# An Antibody Fv on a Mixed Helix and Strand Surface of a DUF4288 Protein

## The target and its site

The target was a DUF4288 domain-containing protein from Comamonadaceae; the sequence shown may be one domain of it. The binder was an antibody Fv, made of a heavy (VH) and a light (VL) variable domain. Every structure, and every gain, loss or tie described here, was a computational estimate, not a measurement. Whether any of these designs really binds is unknown.

Target sequence: MKSKNIEQSSIKPDQNYYSASIFFRSSINGDSDNSNIWEEQIVLLQAASEEQALKLAERYAVEQESSYKNVEGHTVAWAFFTIERLIRIDDFNFSGVTEVFSRFLKYGEVQSLLQPFDD

Starting design: VH: EVQLVESGGALVQPGRSLRLSCAASGFTVNEYNMHWVRQAPGKGLEWVSGITLGEGNTGYADSVKGRFTISRDNAKNSLYLQVNSLRAEDTALYYCVKVQGGSEYSWLTITRIDYWGQGTLVTVSS VL: DIVMTQFPLSLPVTPGEPASISCRSSQSLDDSDGYGWLDWYLQKPGQSPQLLIYLVSKRYSGVPDRFSGSGSGTDFTLKISRVEAEDVGVYYCMQSFDTATFGQGTRLEIK

The predicted pose of the binder on its target:
Amino acid sequence: MKSKNIEQSSIKPDQNYYSASIFFRSSINGDSDNSNIWEEQIVLLQAASEEQALKLAERYAVEQESSYKNVEGHTVAWAFFTIERLIRIDDFNFSGVTEVFSRFLKYGEVQSLLQPFDD
Amino acid sequence: EVQLVESGGALVQPGRSLRLSCAASGFTVNEYNMHWVRQAPGKGLEWVSGITLGEGNTGYADSVKGRFTISRDNAKNSLYLQVNSLRAEDTALYYCVKVQGGSEYSWLTITRIDYWGQGTLVTVSS
Amino acid sequence: DIVMTQFPLSLPVTPGEPASISCRSSQSLDDSDGYGWLDWYLQKPGQSPQLLIYLVSKRYSGVPDRFSGSGSGTDFTLKISRVEAEDVGVYYCMQSFDTATFGQGTRLEIK
């Protein structure tokens, strides 16, 4: 990972905090079946604008793409699918409670999340 | 196998309209940001319009804004470009393209155009 | 719009020799972390463009490692370490920092 000098970037710019929801889609031996597992990552970003935050999230997502062999010898690849949500976080507070991500879900969606993955 | 097949290009007089179509196979069109890119004869490439995955936020190059409309039909797995009030400078080969990854919020940036169609030719006689 | 300028416009090369194509933007393509937003495409004769390099230096799947990209800010370079006959065509850079714009193209030809 290459990082910028934080002291350089923190000298008097108007920086905001953003939260991004990023989806990654798996494929097995190149096959992106709808039954394959997906990953949602919620990431915290610092940027001067929504446009800059979106670009950072996109580059991060591309950099997170990966592949590996599973125990059955199949190649599993994770590909950046989309940034579903980008939220500006007003009043970010390290010392207190800060809402960094929220979404509304319907009853069935909540029930699905409460079930074990392989049950 | 991913394929994009454009159609609907024709020779037309200025001021006329056409509807360009792009039939997609090998992927679900509303799961990706999709764009139109054109290439005038003997010239370089120009981005024309884009539509985001999901709810389909749209964007247009200034040269076509107000005259062109991008849309898609998920049941037919197809992308469209309605091209109205055609001008001589709209003469080009029109490509339908797919990008890898993107944002539901904005079509403004595109990177990794991984699949291009063969193009459909629009000729506007002057 | 960000203007992209390529140099040279025509590039005759001898097979087996290296080639270098430059792309310059009218403003910086770097994000706030200092990484540039530029792709390279090749349009072979009679074909649609194909992706070679994205985000300045990342090779797209299946692209030979003789192709490499570099640069930052406003200056970017595509290098081919050993040109082969199938490399002929027109090379385009495209910025993805803002509304996408393309360079005018560099035609690579075999001498």

Residues are numbered sequentially along each chain, not by an antibody scheme.

The site combined a target helix (Gln52 to Glu63) with a strand (Ala79 to Leu86), flanked by Arg25 and Glu65. It was mixed in character: oily side chains such as Leu54, Val62 and Phe81 sat among charged ones such as Lys55, Glu58, Arg59 and Glu84. In the starting model, VH CDR-H3 ran along the strand, with backbone hydrogen bonds from Gly102 and Glu104, and also reached the helix. The VL loops covered the helix, where Asp31 and Asp33 both paired with Arg59. This design was the first baseline.

## The helix and its flanks

One variant joined VH R112Y, in CDR-H3, with VL F97Q, in CDR-L3. It scored level with the baseline, so predicted binding was unchanged and the baseline stayed. VH Arg112 had rested on target Val62 and formed a salt bridge with Glu65; Tyr112 kept a hydrogen bond to Glu65. VL Gln97 lost the backbone hydrogen bond that Phe97 had made to Lys55. New contacts, including VH Tyr32 against Phe81, accompanied losses at VH Leu53 and Ser103, and these shifts may have balanced out.

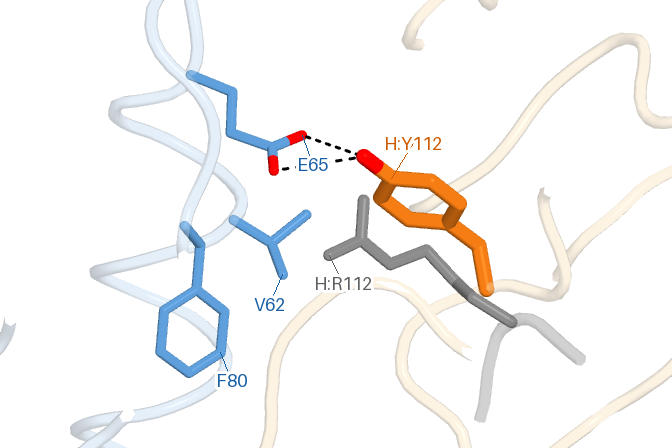
Close-up of VH R112Y, with the old side chain gray, the new one orange, and target residues Val62, Glu65 and Phe80 blue. These views use one predicted model apiece and draw its polar contacts as dashes; some don't hold up in repeat predictions, and the text doesn't count them.

The next variant carried VH E55R, in CDR-H2, and VL W37F, in CDR-L1. It too scored about the same as the baseline, which was retained. VH residue 55 had no lasting contact with the target before or after. VL Trp37 had lain across Lys55, Glu58 and Arg59; Phe37 kept the first two but not Arg59, probably because its ring is smaller. VH Ser103 also lost its contact with Leu54.

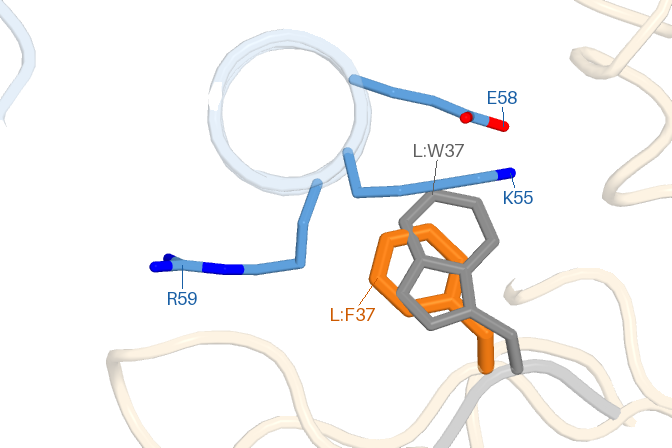
Close-up of VL W37F with target residues Lys55, Glu58 and Arg59.

VH L53Y, in CDR-H2, was then combined with VH T109R, in CDR-H3. The pair scored far below the baseline, which was kept. Leu53 had rested on target Thr82, and Thr109 had hydrogen-bonded to Glu58. The model found no dependable placement for the variant, so its contacts cannot explain the drop. Both new side chains are much larger, which may have been hard to accommodate.

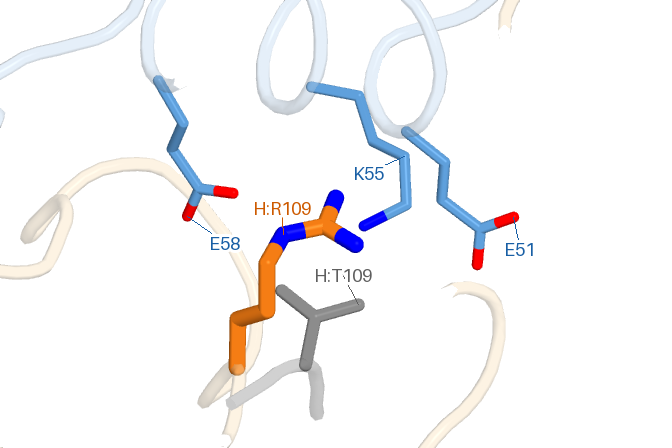
Close-up of VH T109R, laid onto the earlier design's pose, with target residues Glu51, Lys55 and Glu58.

## CDR-H3 along the strand

Two CDR-H3 mutations came next, VH E104L and VH R112Q. Predicted binding was greatly reduced, and the baseline stood. Glu104 had paired backbone to backbone with target Ile83 while holding its negative charge near that of Glu84. Arg112 had bridged to Glu65. No reliable pose emerged. Glutamine gave up the positive charge facing Glu65, but that loss alone is an unlikely explanation, since Tyr112 had lost it too without a penalty.

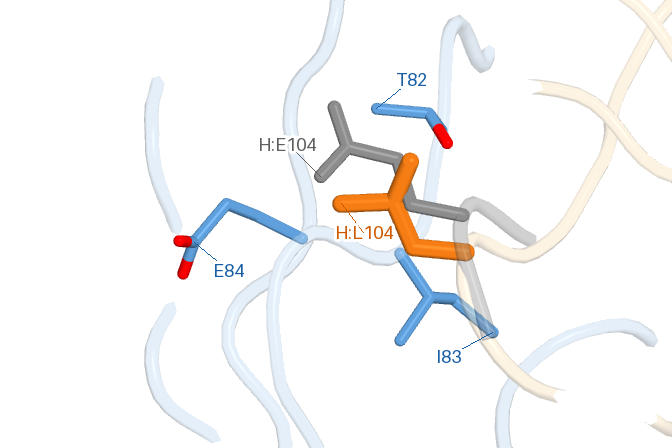
Close-up of VH E104L with target residues Thr82, Ile83 and Glu84.

The following variant changed VH G102L, in CDR-H3, and VL K58H, in CDR-L2. It scored far below the baseline and was not carried forward. Gly102 had made backbone hydrogen bonds to target Thr82 and Ile83, whereas VL Lys58 had only grazed Glu63. The binding pose was lost from the prediction. Leucine's bulk, where there had been no side chain at all, may have disturbed the close approach to the strand.

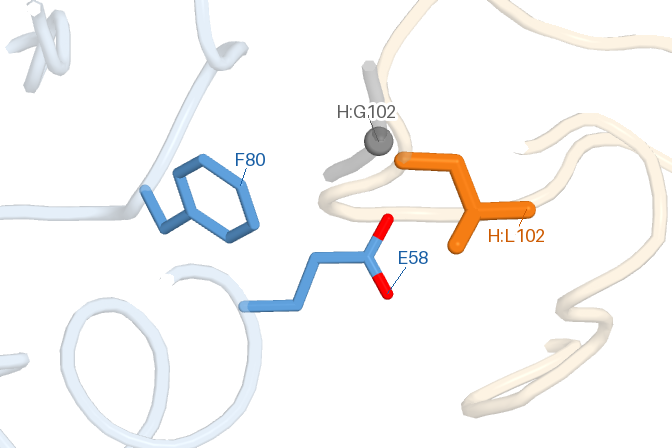
Close-up of VH G102L with target residues Glu58 and Phe80.

VH G101F and VH S103L altered the two neighbors of Gly102. The result again fell far below the baseline, which remained in place. Gly101 had come only lightly near target Phe80 and Phe81, and Ser103 had rested on Leu54. Although both new side chains were oily, like much of the surface nearby, the model gave no trustworthy arrangement. Added size in a tightly fitted stretch is a possible reason.

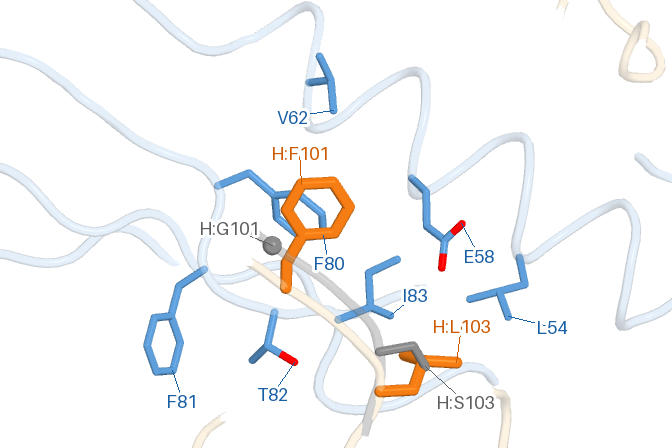
Close-up of VH S103L and VH G101F with target residues Leu54, Glu58, Val62, Phe80, Phe81, Thr82 and Ile83.

VH G102S and VH R112S were tested together. This variant also scored far below, leaving the baseline as it was. Serine is small, but it still put a side chain at position 102, beside the backbone bonds to Thr82 and Ile83. At position 112 it was too short and uncharged to replace arginine's salt bridge with Glu65. With no dependable pose, the two effects could not be separated.

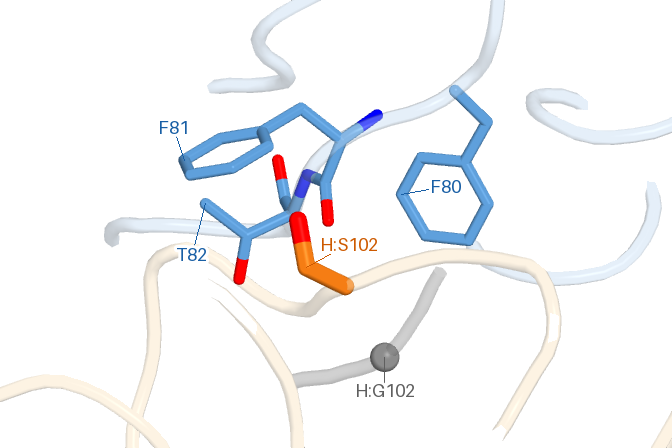
Close-up of VH G102S, laid onto the earlier design's pose, with target residues Phe80, Phe81 and Thr82.

## The oily patch and the loops around it

VH Y105F, in CDR-H3, was paired with VL D31G, in CDR-L1. The variant scored above the baseline, predicted binding was improved, and it became the new baseline. Tyr105 had touched target Glu84 and Arg85; Phe105 kept both and added Leu54, Ile83 and Leu86. Losing the polar hydroxyl plausibly suited this oily patch. VL Gly31 gave up contact with Leu56 and a salt bridge to Arg59, though VL Asp33 also served that arginine. VH Glu104 gained a backbone hydrogen bond to Thr82, while VL Ser96 lost one to Lys55. The two mutations were never tested apart.

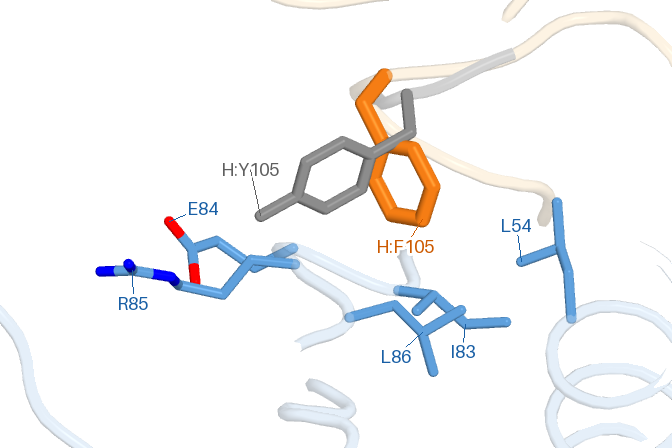
Close-up of VH Y105F with target residues Leu54, Ile83, Glu84, Arg85 and Leu86.

Against this new baseline, VH T109L was combined with VL G36A, in CDR-L1. Predicted binding was much reduced, and the variant was set aside. Thr109 now only skimmed target Lys55 and Glu58, while VL Gly36 made a backbone hydrogen bond to Arg59. No firm pose was predicted. Leucine offers nothing polar to these two charged residues, which may have counted against it.

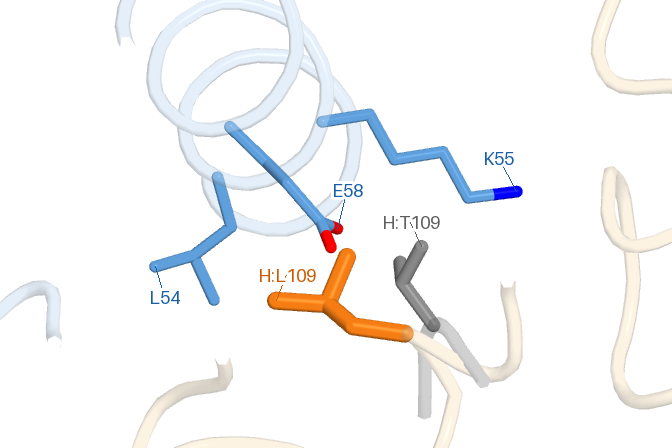
Close-up of VH T109L with target residues Leu54, Lys55 and Glu58.

VH L53P and VH L108W followed, in CDR-H2 and CDR-H3. This variant scored far below the baseline, which did not change. Leu53 had rested on target Thr82, and Leu108 had lain against Glu51. The model offered no dependable pose, and the earlier contacts do not show which mutation mattered more. Proline's rigid ring may have reshaped the CDR-H2 loop.

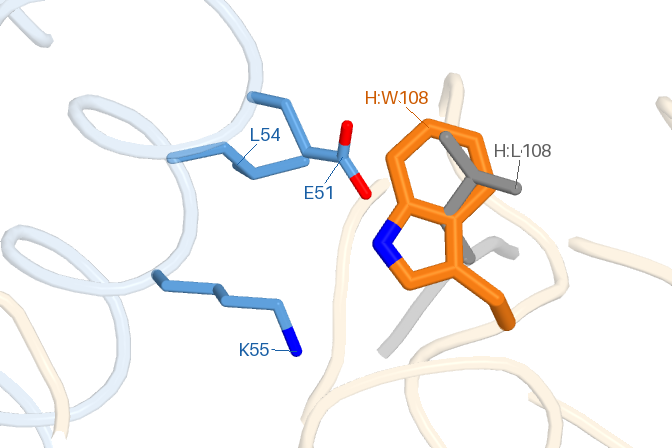
Close-up of VH L108W with target residues Glu51, Leu54 and Lys55.

## VH position 104 and its partners

VH E104A was joined by VH T109S, both in CDR-H3. Together they scored above the baseline, and the variant was carried forward. Ala104 kept the backbone hydrogen bonds to target Thr82 and Ile83 and the contact with Glu84, but no longer held a negative charge beside that glutamate. Relief of this repulsion is a likely reason. Ser109 hydrogen-bonded to Glu58, which Thr109 had only skimmed, while VH Leu108 lost its contact with Glu51. The separate contributions remain unknown.

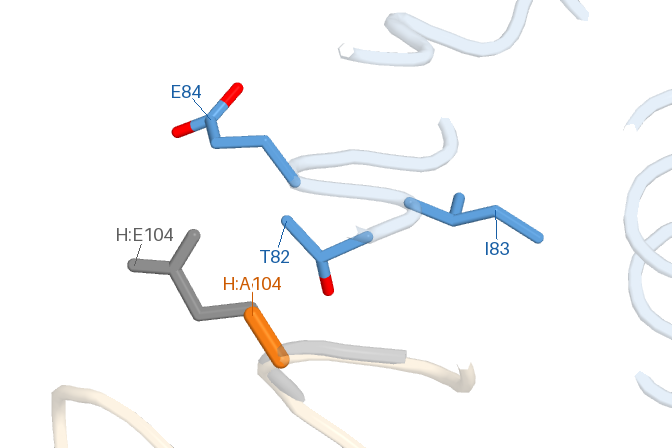
Close-up of VH E104A with target residues Thr82, Ile83 and Glu84.

VH G102F and VL F97E were then introduced. The variant scored far below the baseline, which was kept. Phe102 retained the backbone hydrogen bonds to target Thr82 and Ile83 and even added contacts with Phe81. VL Glu97, despite a charge opposite to that of Lys55, lost Phe97's backbone hydrogen bond and most of its contact there. Elsewhere, VH Leu53 left Thr82, VH Gln100 lost its side-chain bond to the Phe80 backbone, and VL Gly36 lost its bond to Arg59. The bulk of Phe102 may have displaced its neighbors.

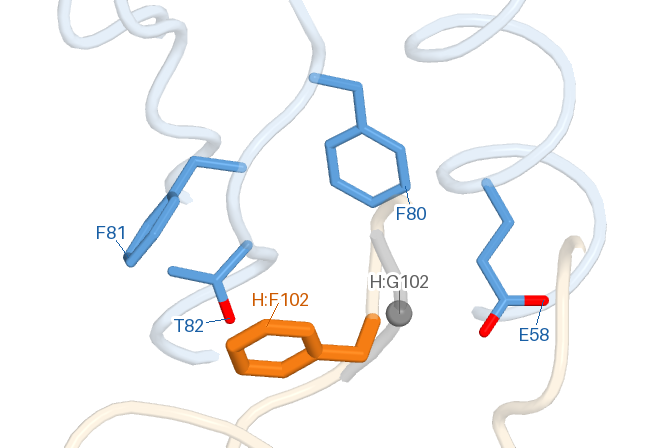
Close-up of VH G102F with target residues Glu58, Phe80, Phe81 and Thr82.

Next came VH A104V with VH F105L. Predicted binding was reduced, a plain loss but not a collapse, and the baseline held. Val104 kept both backbone hydrogen bonds and added contact with target Thr82. Leu105 lost touch with Ile83, perhaps because it lacks phenylalanine's broad aromatic ring. VH Gln100 and Gly102 also lost hydrogen bonds to Phe80 and Ile83, respectively.

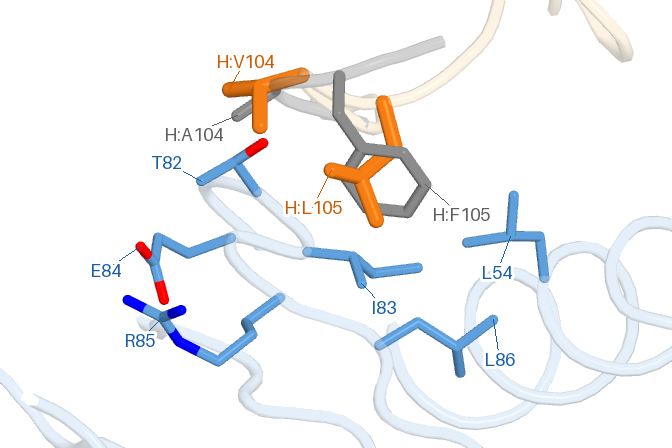
Close-up of VH F105L and VH A104V with target residues Leu54, Thr82, Ile83, Glu84, Arg85 and Leu86.

VH A104P accompanied VL D33E, in CDR-L1. The score dropped far below the baseline, which was retained. Pro104 lost both backbone hydrogen bonds and made only slight contact with target Thr82 and Ile83, in keeping with proline's poor fit to backbone pairing. VL Glu33 kept the negative charge but lost the salt bridge with Arg59 and the contact with Leu56, so charge alone did not preserve that interaction.

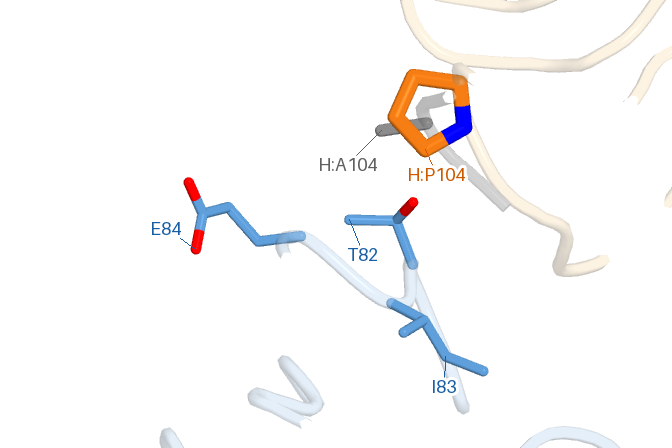
Close-up of VH A104P with target residues Thr82, Ile83 and Glu84.

## CDR-H3 and the light-chain loops

VH R112P was matched with VL G36I. Predicted binding was again far weaker, and the baseline stayed. Arg112 had rested on target Val62 and bridged to Glu65; VL Gly36 had bonded through its backbone to Arg59. Proline can form neither a salt bridge nor a side-chain hydrogen bond with Glu65, a plausible part of the loss, but without a reliable pose the cause stayed open.

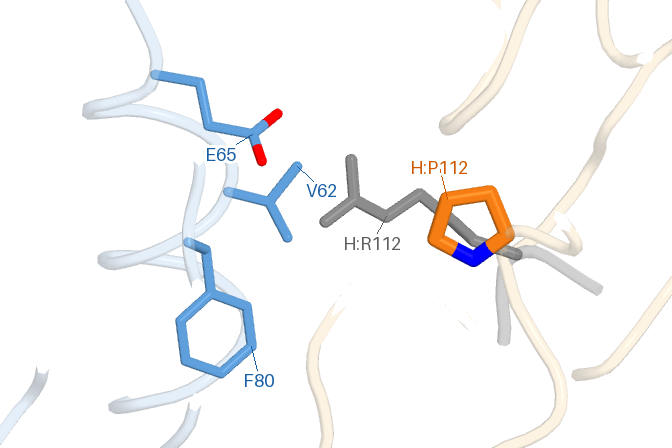
Close-up of VH R112P with target residues Val62, Glu65 and Phe80.

VH A104G was tested with VL F97D. The variant scored far below the baseline and was not adopted. Gly104 lost the backbone hydrogen bonds to target Thr82 and Ile83 and barely reached the strand, perhaps because glycine is more flexible than alanine. VL Asp97 kept its backbone hydrogen bond to Lys55 and gained a salt bridge with it, yet this did not rescue the design. VH Ser103 also lost Leu54, and VL Trp37 lost Arg59.

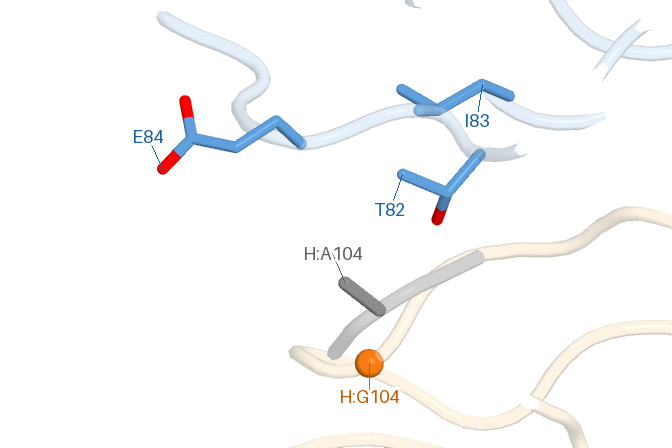
Close-up of VH A104G with target residues Thr82, Ile83 and Glu84.

## The best design

The best design was therefore the baseline carrying VH E104A, Y105F and T109S with VL D31G. It scored far above the starting design, and its interface was predicted with confidence.

Best design: VH: EVQLVESGGALVQPGRSLRLSCAASGFTVNEYNMHWVRQAPGKGLEWVSGITLGEGNTGYADSVKGRFTISRDNAKNSLYLQVNSLRAEDTALYYCVKVQGGSAFSWLSITRIDYWGQGTLVTVSS VL: DIVMTQFPLSLPVTPGEPASISCRSSQSLDGSDGYGWLDWYLQKPGQSPQLLIYLVSKRYSGVPDRFSGSGSGTDFTLKISRVEAEDVGVYYCMQSFDTATFGQGTRLEIK

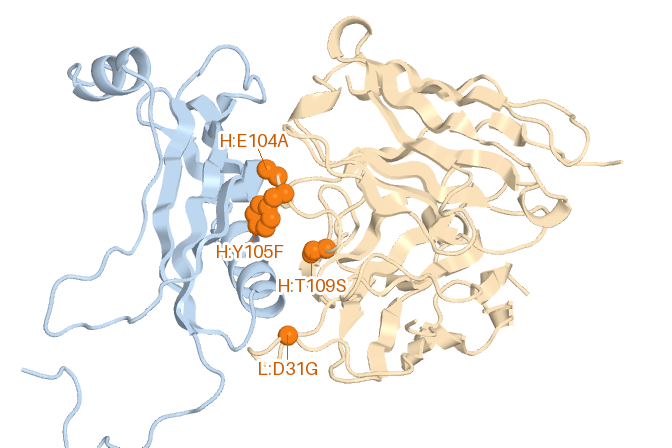
The whole final complex, with the target pale blue, the binder pale orange, and the side chains that differ from the start shown as orange spheres.

## What this target wants from a binder

The predictions favored a CDR-H3 that pairs its backbone with the target strand at Thr82 and Ile83. VH position 102 appeared to need glycine: leucine, serine and phenylalanine all accompanied large losses, though always beside a second mutation. At 104, alanine did best. Glutamate brought a negative charge near Glu84, while glycine and proline coincided with lost backbone bonds. Valine and leucine also appeared only in weaker variants, each with another change.

VH position 105 favored a flat, oily ring over Leu54, Ile83 and Leu86; phenylalanine appeared in the improved designs, and leucine in a weaker one. Position 109, facing Glu58, favored a small hydroxyl side chain over arginine or leucine. Position 112 favored arginine, which pairs with Glu65. Tyrosine was tolerated in one combination, but glutamine, serine and proline accompanied large losses. Leucine at VH 53 was safer than tyrosine or proline.

On VL, Asp33 suited Arg59, and the longer glutamate did not replace it in the one combination tried. Gly36 was best left alone, and a broad aromatic ring at 37 suited the helix. At 97, phenylalanine or glutamine was compatible with a good score, whereas acidic residues accompanied large losses despite nearby Lys55.

The main things to avoid were bulk at VH 101 to 103, negative charge beside Glu84, and proline where the backbone pairs with the strand. Because mutations were tested in pairs, these remain predicted preferences, and single changes would be the clearest way to test them.